The target is a putative pre-16S rRNA nuclease from Ichthyocystis.

Target sequence: MFMLDLPKINTMIGIDCGLKRTGVCLGNALTKTTSPLTTIRHTDKNRFLDQLDCLIKIWQPQLIVVGCPSSNTRMADHCRSIAVDIEMRCKIKCLIHEEDLSSWEAESYLKQRIKINKNNKFIVDMVSAQIILQSFINEHLG

Starting minibinder: NEEDEEMIEFILIALEVVEAFMERAVDSLNYNIFQGAKNFLAELEQIADESPEVKKEVKKKVKKLKKLAKEMEKELKKKIKKKKQ

Structure prediction before any mutation:
Amino acid sequence: MFMLDLPKINTMIGIDCGLKRTGVCLGNALTKTTSPLTTIRHTDKNRFLDQLDCLIKIWQPQLIVVGCPSSNTRMADHCRSIAVDIEMRCKIKCLIHEEDLSSWEAESYLKQRIKINKNNKFIVDMVSAQIILQSFINEHLG
Amino acid sequence: NEEDEEMIEFILIALEVVEAFMERAVDSLNYNIFQGAKNFLAELEQIADESPEVKKEVKKKVKKLKKLAKEMEKELKKKIKKKKQ
Repeated sequence: MFMLDLPKINTMIGIDCGLKRTGVCLGNALTKTTSPLTTIRHTDKNRFLDQLDCLIKIWQPQLIVVGCPSSNTRMADHCRSIAVDIEMRCKIKCLIHEEDLSSWEAESYLKQRIKINKNNKFIVDMVSAQIILQSFINEHLG
Repeated sequence: NEEDEEMIEFILIALEVVEAFMERAVDSLNYNIFQGAKNFLAELEQIADESPEVKKEVKKKVKKLKKLAKEMEKELKKKIKKKKQ
């Protein structure tokens, strides 16, 4: 389950799955950098997978990293289900990166600091996915 | 212009997210998340520096967060070292 051959991976996509939205970012294992890409809505699972597959065709990642809480919570089950769906529909390897600091936790914390609205929540999702993917890169490549 | 205004909004929100992740990383002793947030803070500064108008609008917040991040990193390292003892 934790078997990784990271020296052969150059490009990766990181996702941070919420119940209604998924933040998406790009990662480069060679330069060890990340950048935000987009946020995808979960109104239709097939549409979500089509949009992700489109990103996969454009960026040609060798790996999808799915941020996931470290417990068997509802969110952890949701993240694992999404990873399975991606592997089956998009034919690309997914790895679960267990971190307790997801966009879901960031949004809950940020409501105490700033007013979250329709415009800035997509930014929160993308940035959260980027920070989580960067932590994966730092842990495994760095 | 509109492009600068959108970038300013993005950076201001991203800085709040960086700070939140740093604070939670310190509380949870998560060095890798803290370093990820720190890396992104440096990237946000570089992006802001590409436009004088964007830099002008976010400079104060970036400087404040960089100072705070140094303090949080010291705290994180102390807590991690103490836990290992």

Nothing here was measured at the bench; every structure and every effect on binding is a computed prediction.

The first mutant is Ala20→Pro + Asn32→Ile. In the binder's first helix, Ala20 rests against the target's Tyr109 and Leu110; in its second, Asn32 meets the target's Ser135 and Glu139. Modeling suggests that the pair greatly loosens binding, so the starting design remains the incumbent, the best so far. The mutant cannot be placed reliably on the target. Proline may disrupt the helix, and isoleucine may suit its polar neighbors poorly, but the two effects cannot be separated.

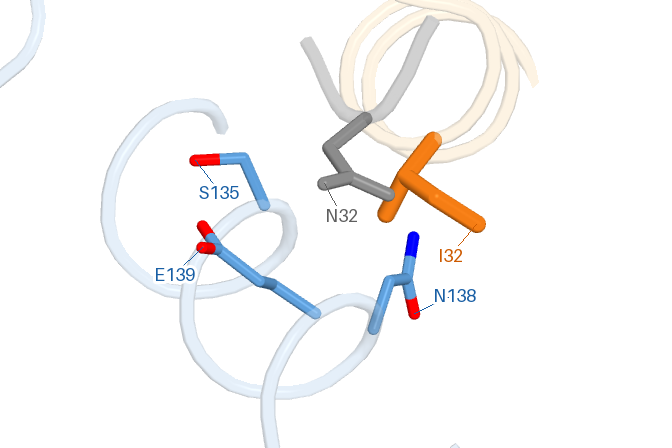
Asn32→Ile, overlaid on the earlier design's pose, with the old side chain in gray, the new one in orange and the target's Ser135, Asn138 and Glu139 in blue. Throughout, dashed lines are the polar contacts of just the one model drawn; a bond that most other predictions lack is treated as absent in the text.

Gln35→Thr alters a second-helix residue that only grazes the target's Asn138. The computed verdict is inconsequential, and the incumbent stays. Threonine forms a hydrogen bond to Asn138, and the binder's Glu9 gains one to the target's Asn119. Such bonds may be worth little when water can serve the same groups about as well.

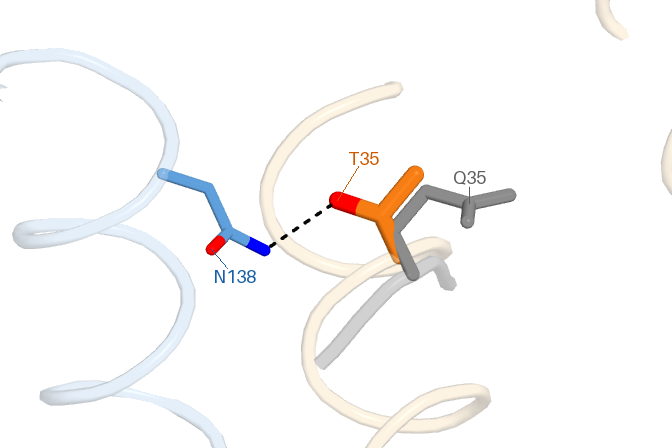
Gln35→Thr beside the target's Asn138.

Phe10→Leu + Ile33→Val trims two hydrophobic side chains. Phe10, in the first helix, lies on the target's Ile123 and Val127, while Ile33, in the second, sits among the target's Glu99, Leu101, Ile132 and Ser135. This mutant is expected to bind far more weakly than the incumbent. No dependable binding arrangement emerges, perhaps because one or both smaller residues leave gaps against the target.

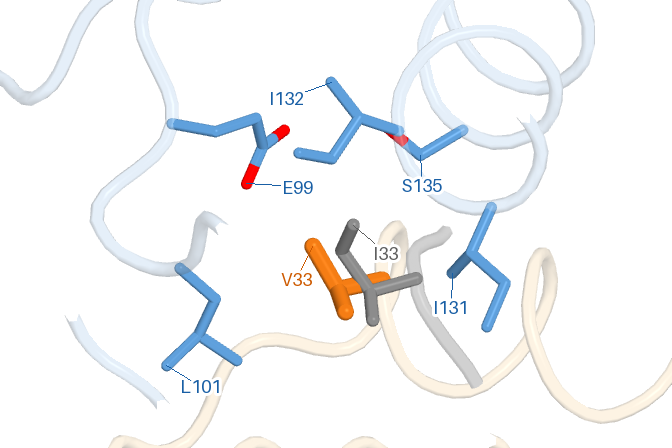
Ile33→Val among the target's Glu99, Leu101, Ile131, Ile132 and Ser135.

Asn32→Leu changes only the binder residue beside the target's Ser135 and Glu139. The model points to much looser binding and settles on no convincing complex. Leucine is close to asparagine in size but its side chain cannot form hydrogen bonds, so this site probably needs polarity. That would also fit the earlier mutant carrying isoleucine here.

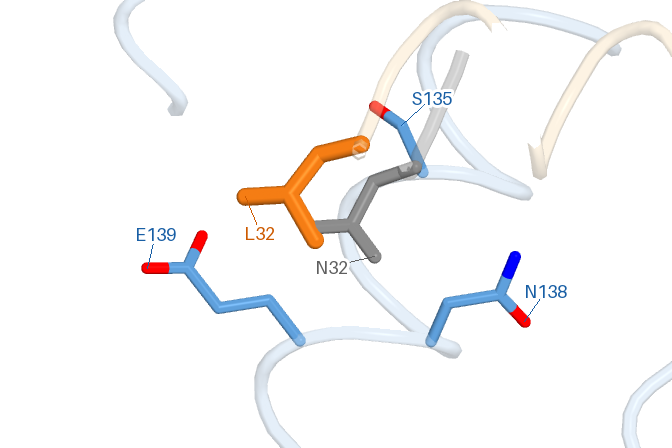
Asn32→Leu near the target's Ser135, Asn138 and Glu139.

Ile33→His + Phe40→Asp replaces two second-helix residues: Ile33, by the target's Leu101 and Ile132, and Phe40, on the target's Val127 and Gln130. The prediction judges the pair severely detrimental. The binder's placement becomes too uncertain to read contacts from. Both substitutions bring polar groups to partly hydrophobic surfaces, where shedding water is likely to be costly.

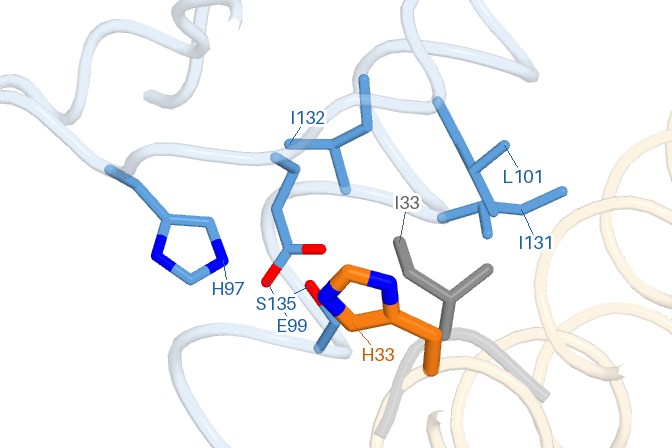
Ile33→His, overlaid on the earlier design's pose, with target residues including Glu99, Leu101 and Ile132.

Asn39→Gln adds one methylene to a second-helix side chain that leans on the target's Gln134. The mutant is predicted to bind far more strongly, and it becomes the incumbent. Gln39 keeps that contact and adds a hydrogen bond to the target's Asn138, plausibly because its amide now reaches far enough. Elsewhere, the binder's Ile33 picks up the target's Ile131, and its Arg24 leaves the target's Tyr109.

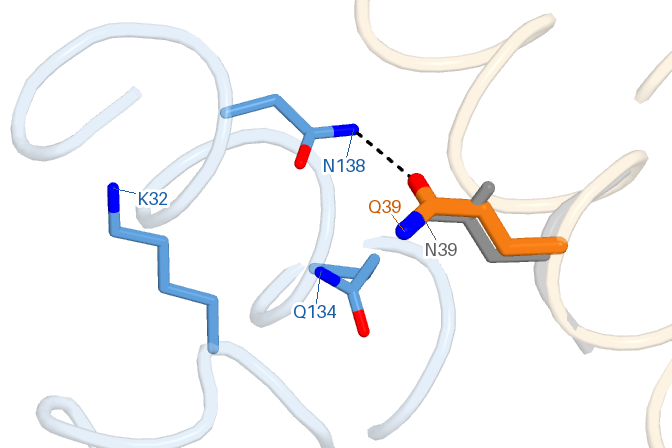
Asn39→Gln with the target's Lys32, Gln134 and Asn138.

On this new background comes Glu9→Tyr + Ile33→Lys. Glu9, in the first helix, hardly reaches the target's Asn119, whereas Ile33 nestles against the target's Leu101, Ile131 and Ile132. Modeling indicates a large loss of binding, with no trustworthy docked structure. A charged lysine in that hydrophobic cluster is a likely cause, although the tyrosine may contribute.

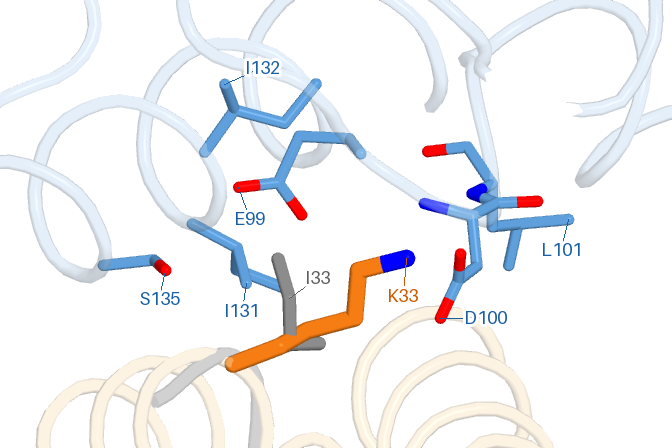
Ile33→Lys with target residues including Glu99, Leu101, Ile131 and Ile132.

Glu16→Trp + Ile33→His changes the binder residue in that same cluster, along with a first-helix glutamate touching the target's Ile114. The computed verdict is detrimental. Trp16 spreads over the target's Leu110, Arg113 and Ile114. His33 forms hydrogen bonds with the target's Asp100, Ser135 and Glu98 backbone, but gives up Leu101, Ile131 and Ile132, and the binder's Asn30 loses its bond to the target's Glu99. The new contacts apparently fail to repay the lost ones.

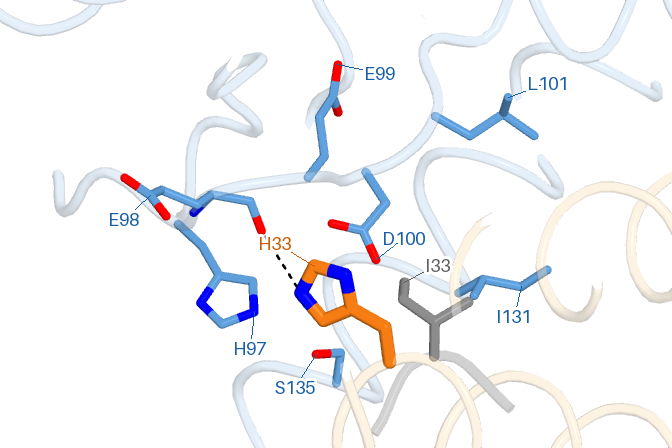
Ile33→His with target residues including Glu98, Glu99, Asp100 and Ser135.

Arg24→Lys + Ala37→Gly involves both helices. Arg24 touches the target's Leu101 and forms a salt bridge with its Glu105, while Ala37 sits on the target's Ile131. Binding is expected to be weaker than the incumbent's. Lys24 contacts the target's Leu101 and Tyr109 without the salt bridge, and Gly37 scarcely reaches Ile131. Either loss could matter, as could glycine's tendency to destabilize helices.

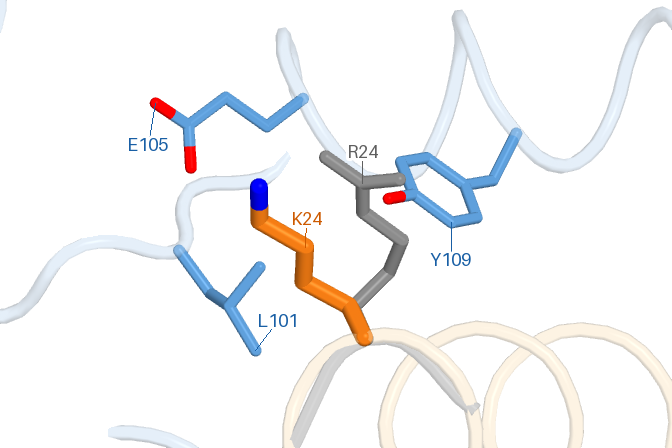
Arg24→Lys beside the target's Leu101, Glu105 and Tyr109.

Gly36→Ala + Glu43→Gln lies in the second helix, where Gly36 skims the target's Ile131, Gln134 and Asn138, and Glu43 brushes the target's Thr34 and Gln130. The modeled complex suggests tighter binding, and both substitutions are carried forward. Ala36 fits against the target's Ile131, Gln134 and Ser135, and Gln43 forms hydrogen bonds to Gln130 and the backbone of Thr34. The methyl may fill a hollow and steady the helix, while the amide can donate hydrogen bonds that a carboxylate cannot.

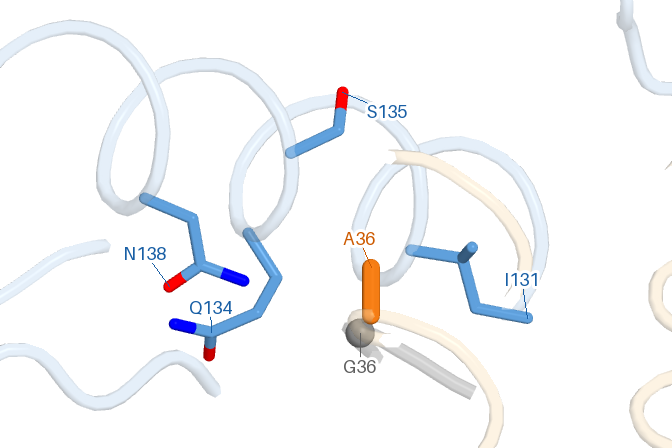
Gly36→Ala with the target's Ile131, Gln134, Ser135 and Asn138.

Ile13→Val + Phe40→Val shrinks a first-helix residue on the target's Asn120 and Ile123, and a second-helix ring on its Val127, Gln130 and Ile131. The prediction rates the pair beneficial, making this the new incumbent. Val13 keeps both partners, and Val40 keeps Gln130 and Ile131. The contacts do not readily explain the gain, though smaller hydrophobic side chains might let the helices seat more comfortably.

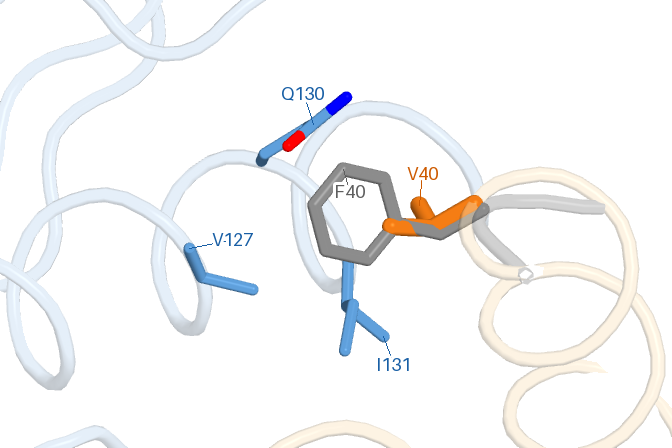
Phe40→Val against the target's Val127, Gln130 and Ile131.

Val13→Glu + Val17→Gln changes successive turns of the first helix. Val13 touches the target's Asn120 and Ile123, and Val17 the target's Val124 and Val127. Far weaker binding is predicted. Gln17 keeps its neighbors and even forms a hydrogen bond to the target's Ser128, but Glu13 loses Asn120, and the binder's Phe10 and Ala14 both come away from Val127. This largely hydrophobic stretch probably accommodates polar groups poorly.

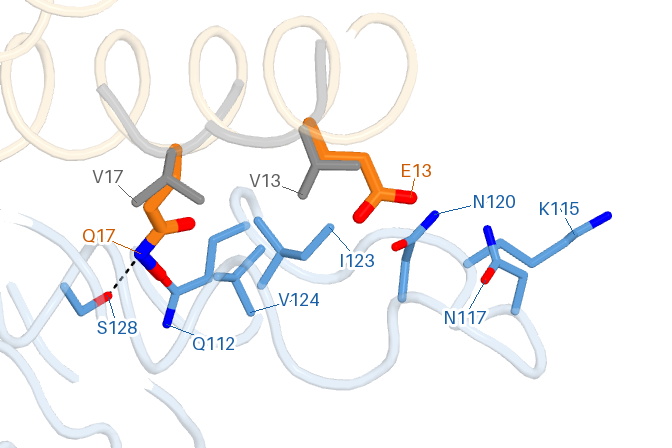
Val13→Glu + Val17→Gln with target residues including Asn120, Ile123, Val124 and Ser128.

In Glu16→Asp + Ala20→Ile, the outgoing glutamate forms a salt bridge with the target's Arg113, and the alanine lies on the target's Tyr109 and Leu110. The modeled complex suggests essentially unchanged binding, so the incumbent stands. Asp16 trades the bridge for contact with Leu110, while Ile20 adds the target's Ala106. There seems to be room for a larger residue at position 20, though a gain and a loss could be canceling.

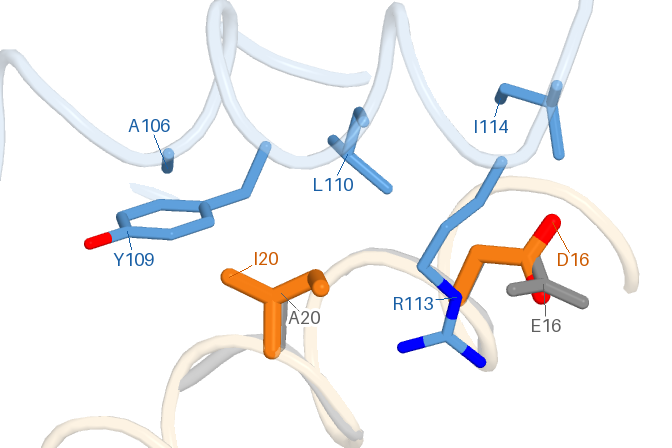
Glu16→Asp + Ala20→Ile with the target's Ala106, Tyr109, Leu110, Arg113 and Ile114.

Glu16→Ala + Lys59→Glu replaces the same partner of the target's Arg113, plus a third-helix lysine with no lasting target contact. The computed effect is inconsequential, and neither is kept. Ala16 touches the target's Ile114, and Glu59 stays off the interface. The salt bridge looks dispensable, perhaps because the binder's Glu19 and Glu23 also pair with Arg113.

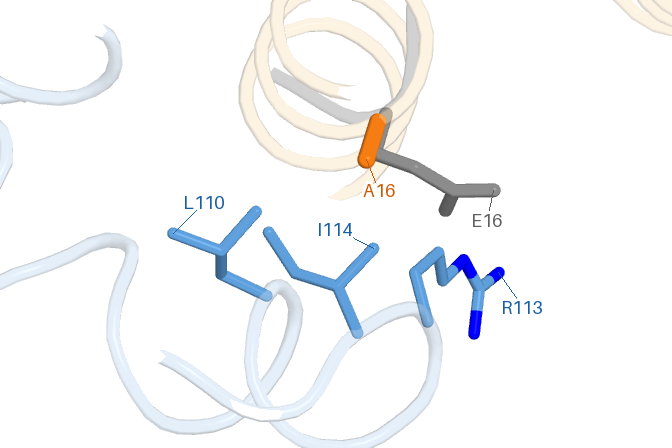
Glu16→Ala near the target's Leu110, Arg113 and Ile114.

Ser28→Lys lengthens a first-helix residue in glancing contact with the target's Asp100. Binding is expected to be on par with the incumbent, which stays. Lys28 only brushes the target's Asp100 and Glu105. Its charge complements theirs, but a flexible side chain at the rim probably remains mostly in water.

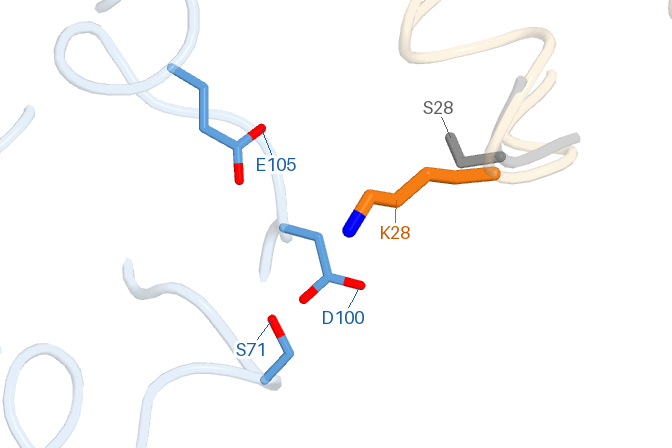
Ser28→Lys with the target's Ser71, Asp100 and Glu105.

Glu16→Lys + Arg24→Tyr reverses the charge facing the target's Arg113 and replaces an arginine resting on the target's Leu101. The model shows no real change in binding, and the pair is set aside. Lys16 touches the target's Ile114, while Tyr24 forms a hydrogen bond to the target's Asp100 and lies along its Glu105, Ala106 and Tyr109. Losses may offset this, since the binder's Phe21 and Asn30 part from the target's Leu101 and Glu99, respectively.

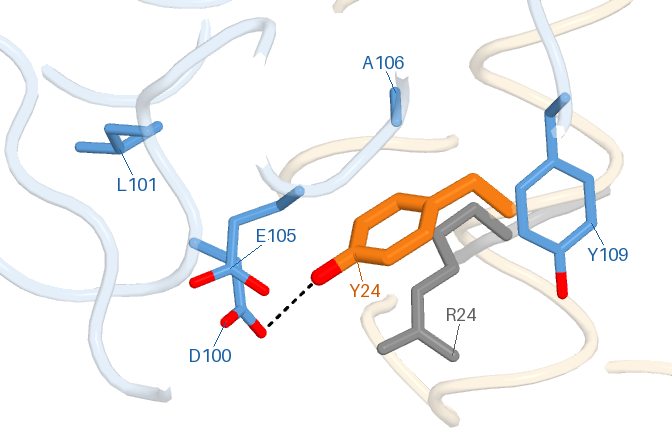
Arg24→Tyr with the target's Asp100, Leu101, Glu105, Ala106 and Tyr109.

Val17→Ile + Ala20→Glu enlarges the valine on the target's Val124 and Val127 and the alanine on its Tyr109 and Leu110. The predicted verdict is neutral, leaving the incumbent in place. Ile17 adds the target's Ile123, and Glu20 gives up Leu110 but forms a salt bridge with the target's Arg113. Isoleucine presumably preserves the hydrophobic match, while glutamate may be tolerated because it finds an opposite charge.

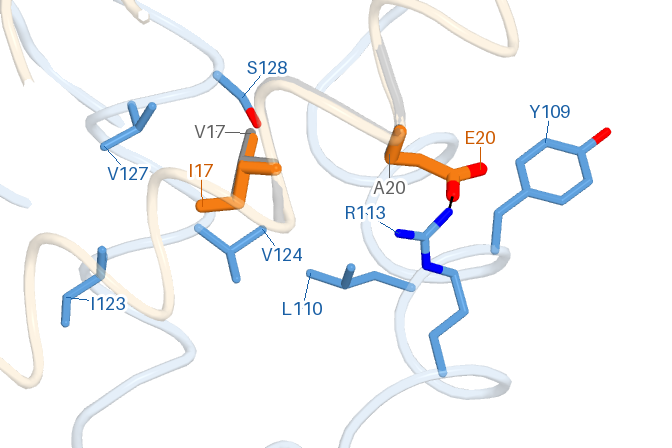
Val17→Ile + Ala20→Glu with target residues including Tyr109, Arg113, Ile123, Val124 and Val127.

Val18→Ile + Ala36→Gly alters a first-helix valine just within reach of the target's Ile131, and the alanine seated on the target's Ile131, Gln134 and Ser135. The mutant is expected to bind about as well as the incumbent and is not adopted. Both new residues touch the target only lightly, while the binder's Phe21 and Ile33 gain the target's Ile132 and Leu101, respectively. This hints that Gln43 mattered more than Ala36 in their shared gain, but the other changes leave that unproven.

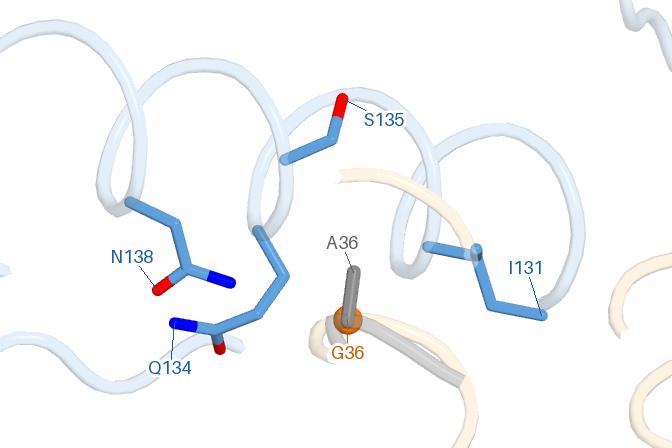
Ala36→Gly with the target's Ile131, Gln134, Ser135 and Asn138.

The best design overall carries Ile13→Val + Gly36→Ala + Asn39→Gln + Phe40→Val + Glu43→Gln. Its interface is modeled with confidence, and it is predicted to bind far better than the starting design.

Final sequence: NEEDEEMIEFILVALEVVEAFMERAVDSLNYNIFQAAKQVLAQLEQIADESPEVKKEVKKKVKKLKKLAKEMEKELKKKIKKKKQ

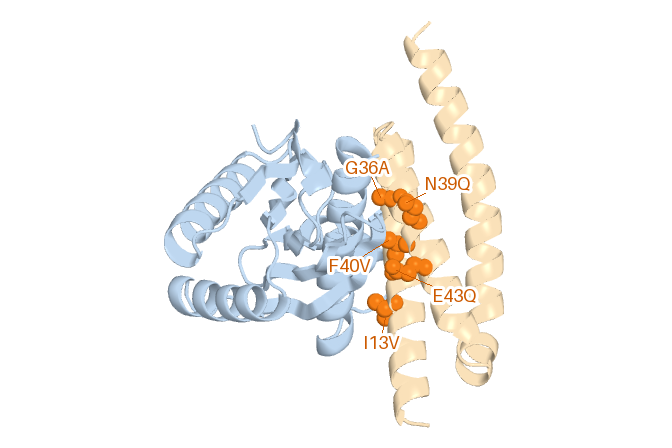
The final complex, with the target in pale blue, the binder in pale orange and side chains that differ from the start as orange spheres.

Against this target, the predictions favor two helices with a hydrophobic center and polar edges. The binder's Phe10, Val13, Val17 and Phe21 cover the target's strip of Ile123, Val124, Val127 and Ile131, and compact residues at binder positions 36, 37 and 40 gather around Ile131. More bulk is not always better, since valines at 13 and 40 together outperform larger residues. Binder position 33 appears best left as isoleucine: every mutant replacing it fares worse, although each also carries a second substitution.

At the edges, the predictions favor well-placed amides on the binder. The clearest case is Gln39, reaching the target's Asn138, followed by Asn32 beside the target's Ser135 and, less certainly, Gln43 between the target's Thr34 and Gln130. Binder positions 16, 28 and 35 look forgiving, and position 20 accepts isoleucine or glutamate in the pairs tried.

The modeling argues against a hydrophobic residue at binder position 32. On the weaker evidence of paired substitutions, it also discourages proline at 20, glycine at 37, and polar or charged residues at 13, 17, 33 and 40. An extra hydrogen bond seems a poor trade when it costs hydrophobic contact in the center.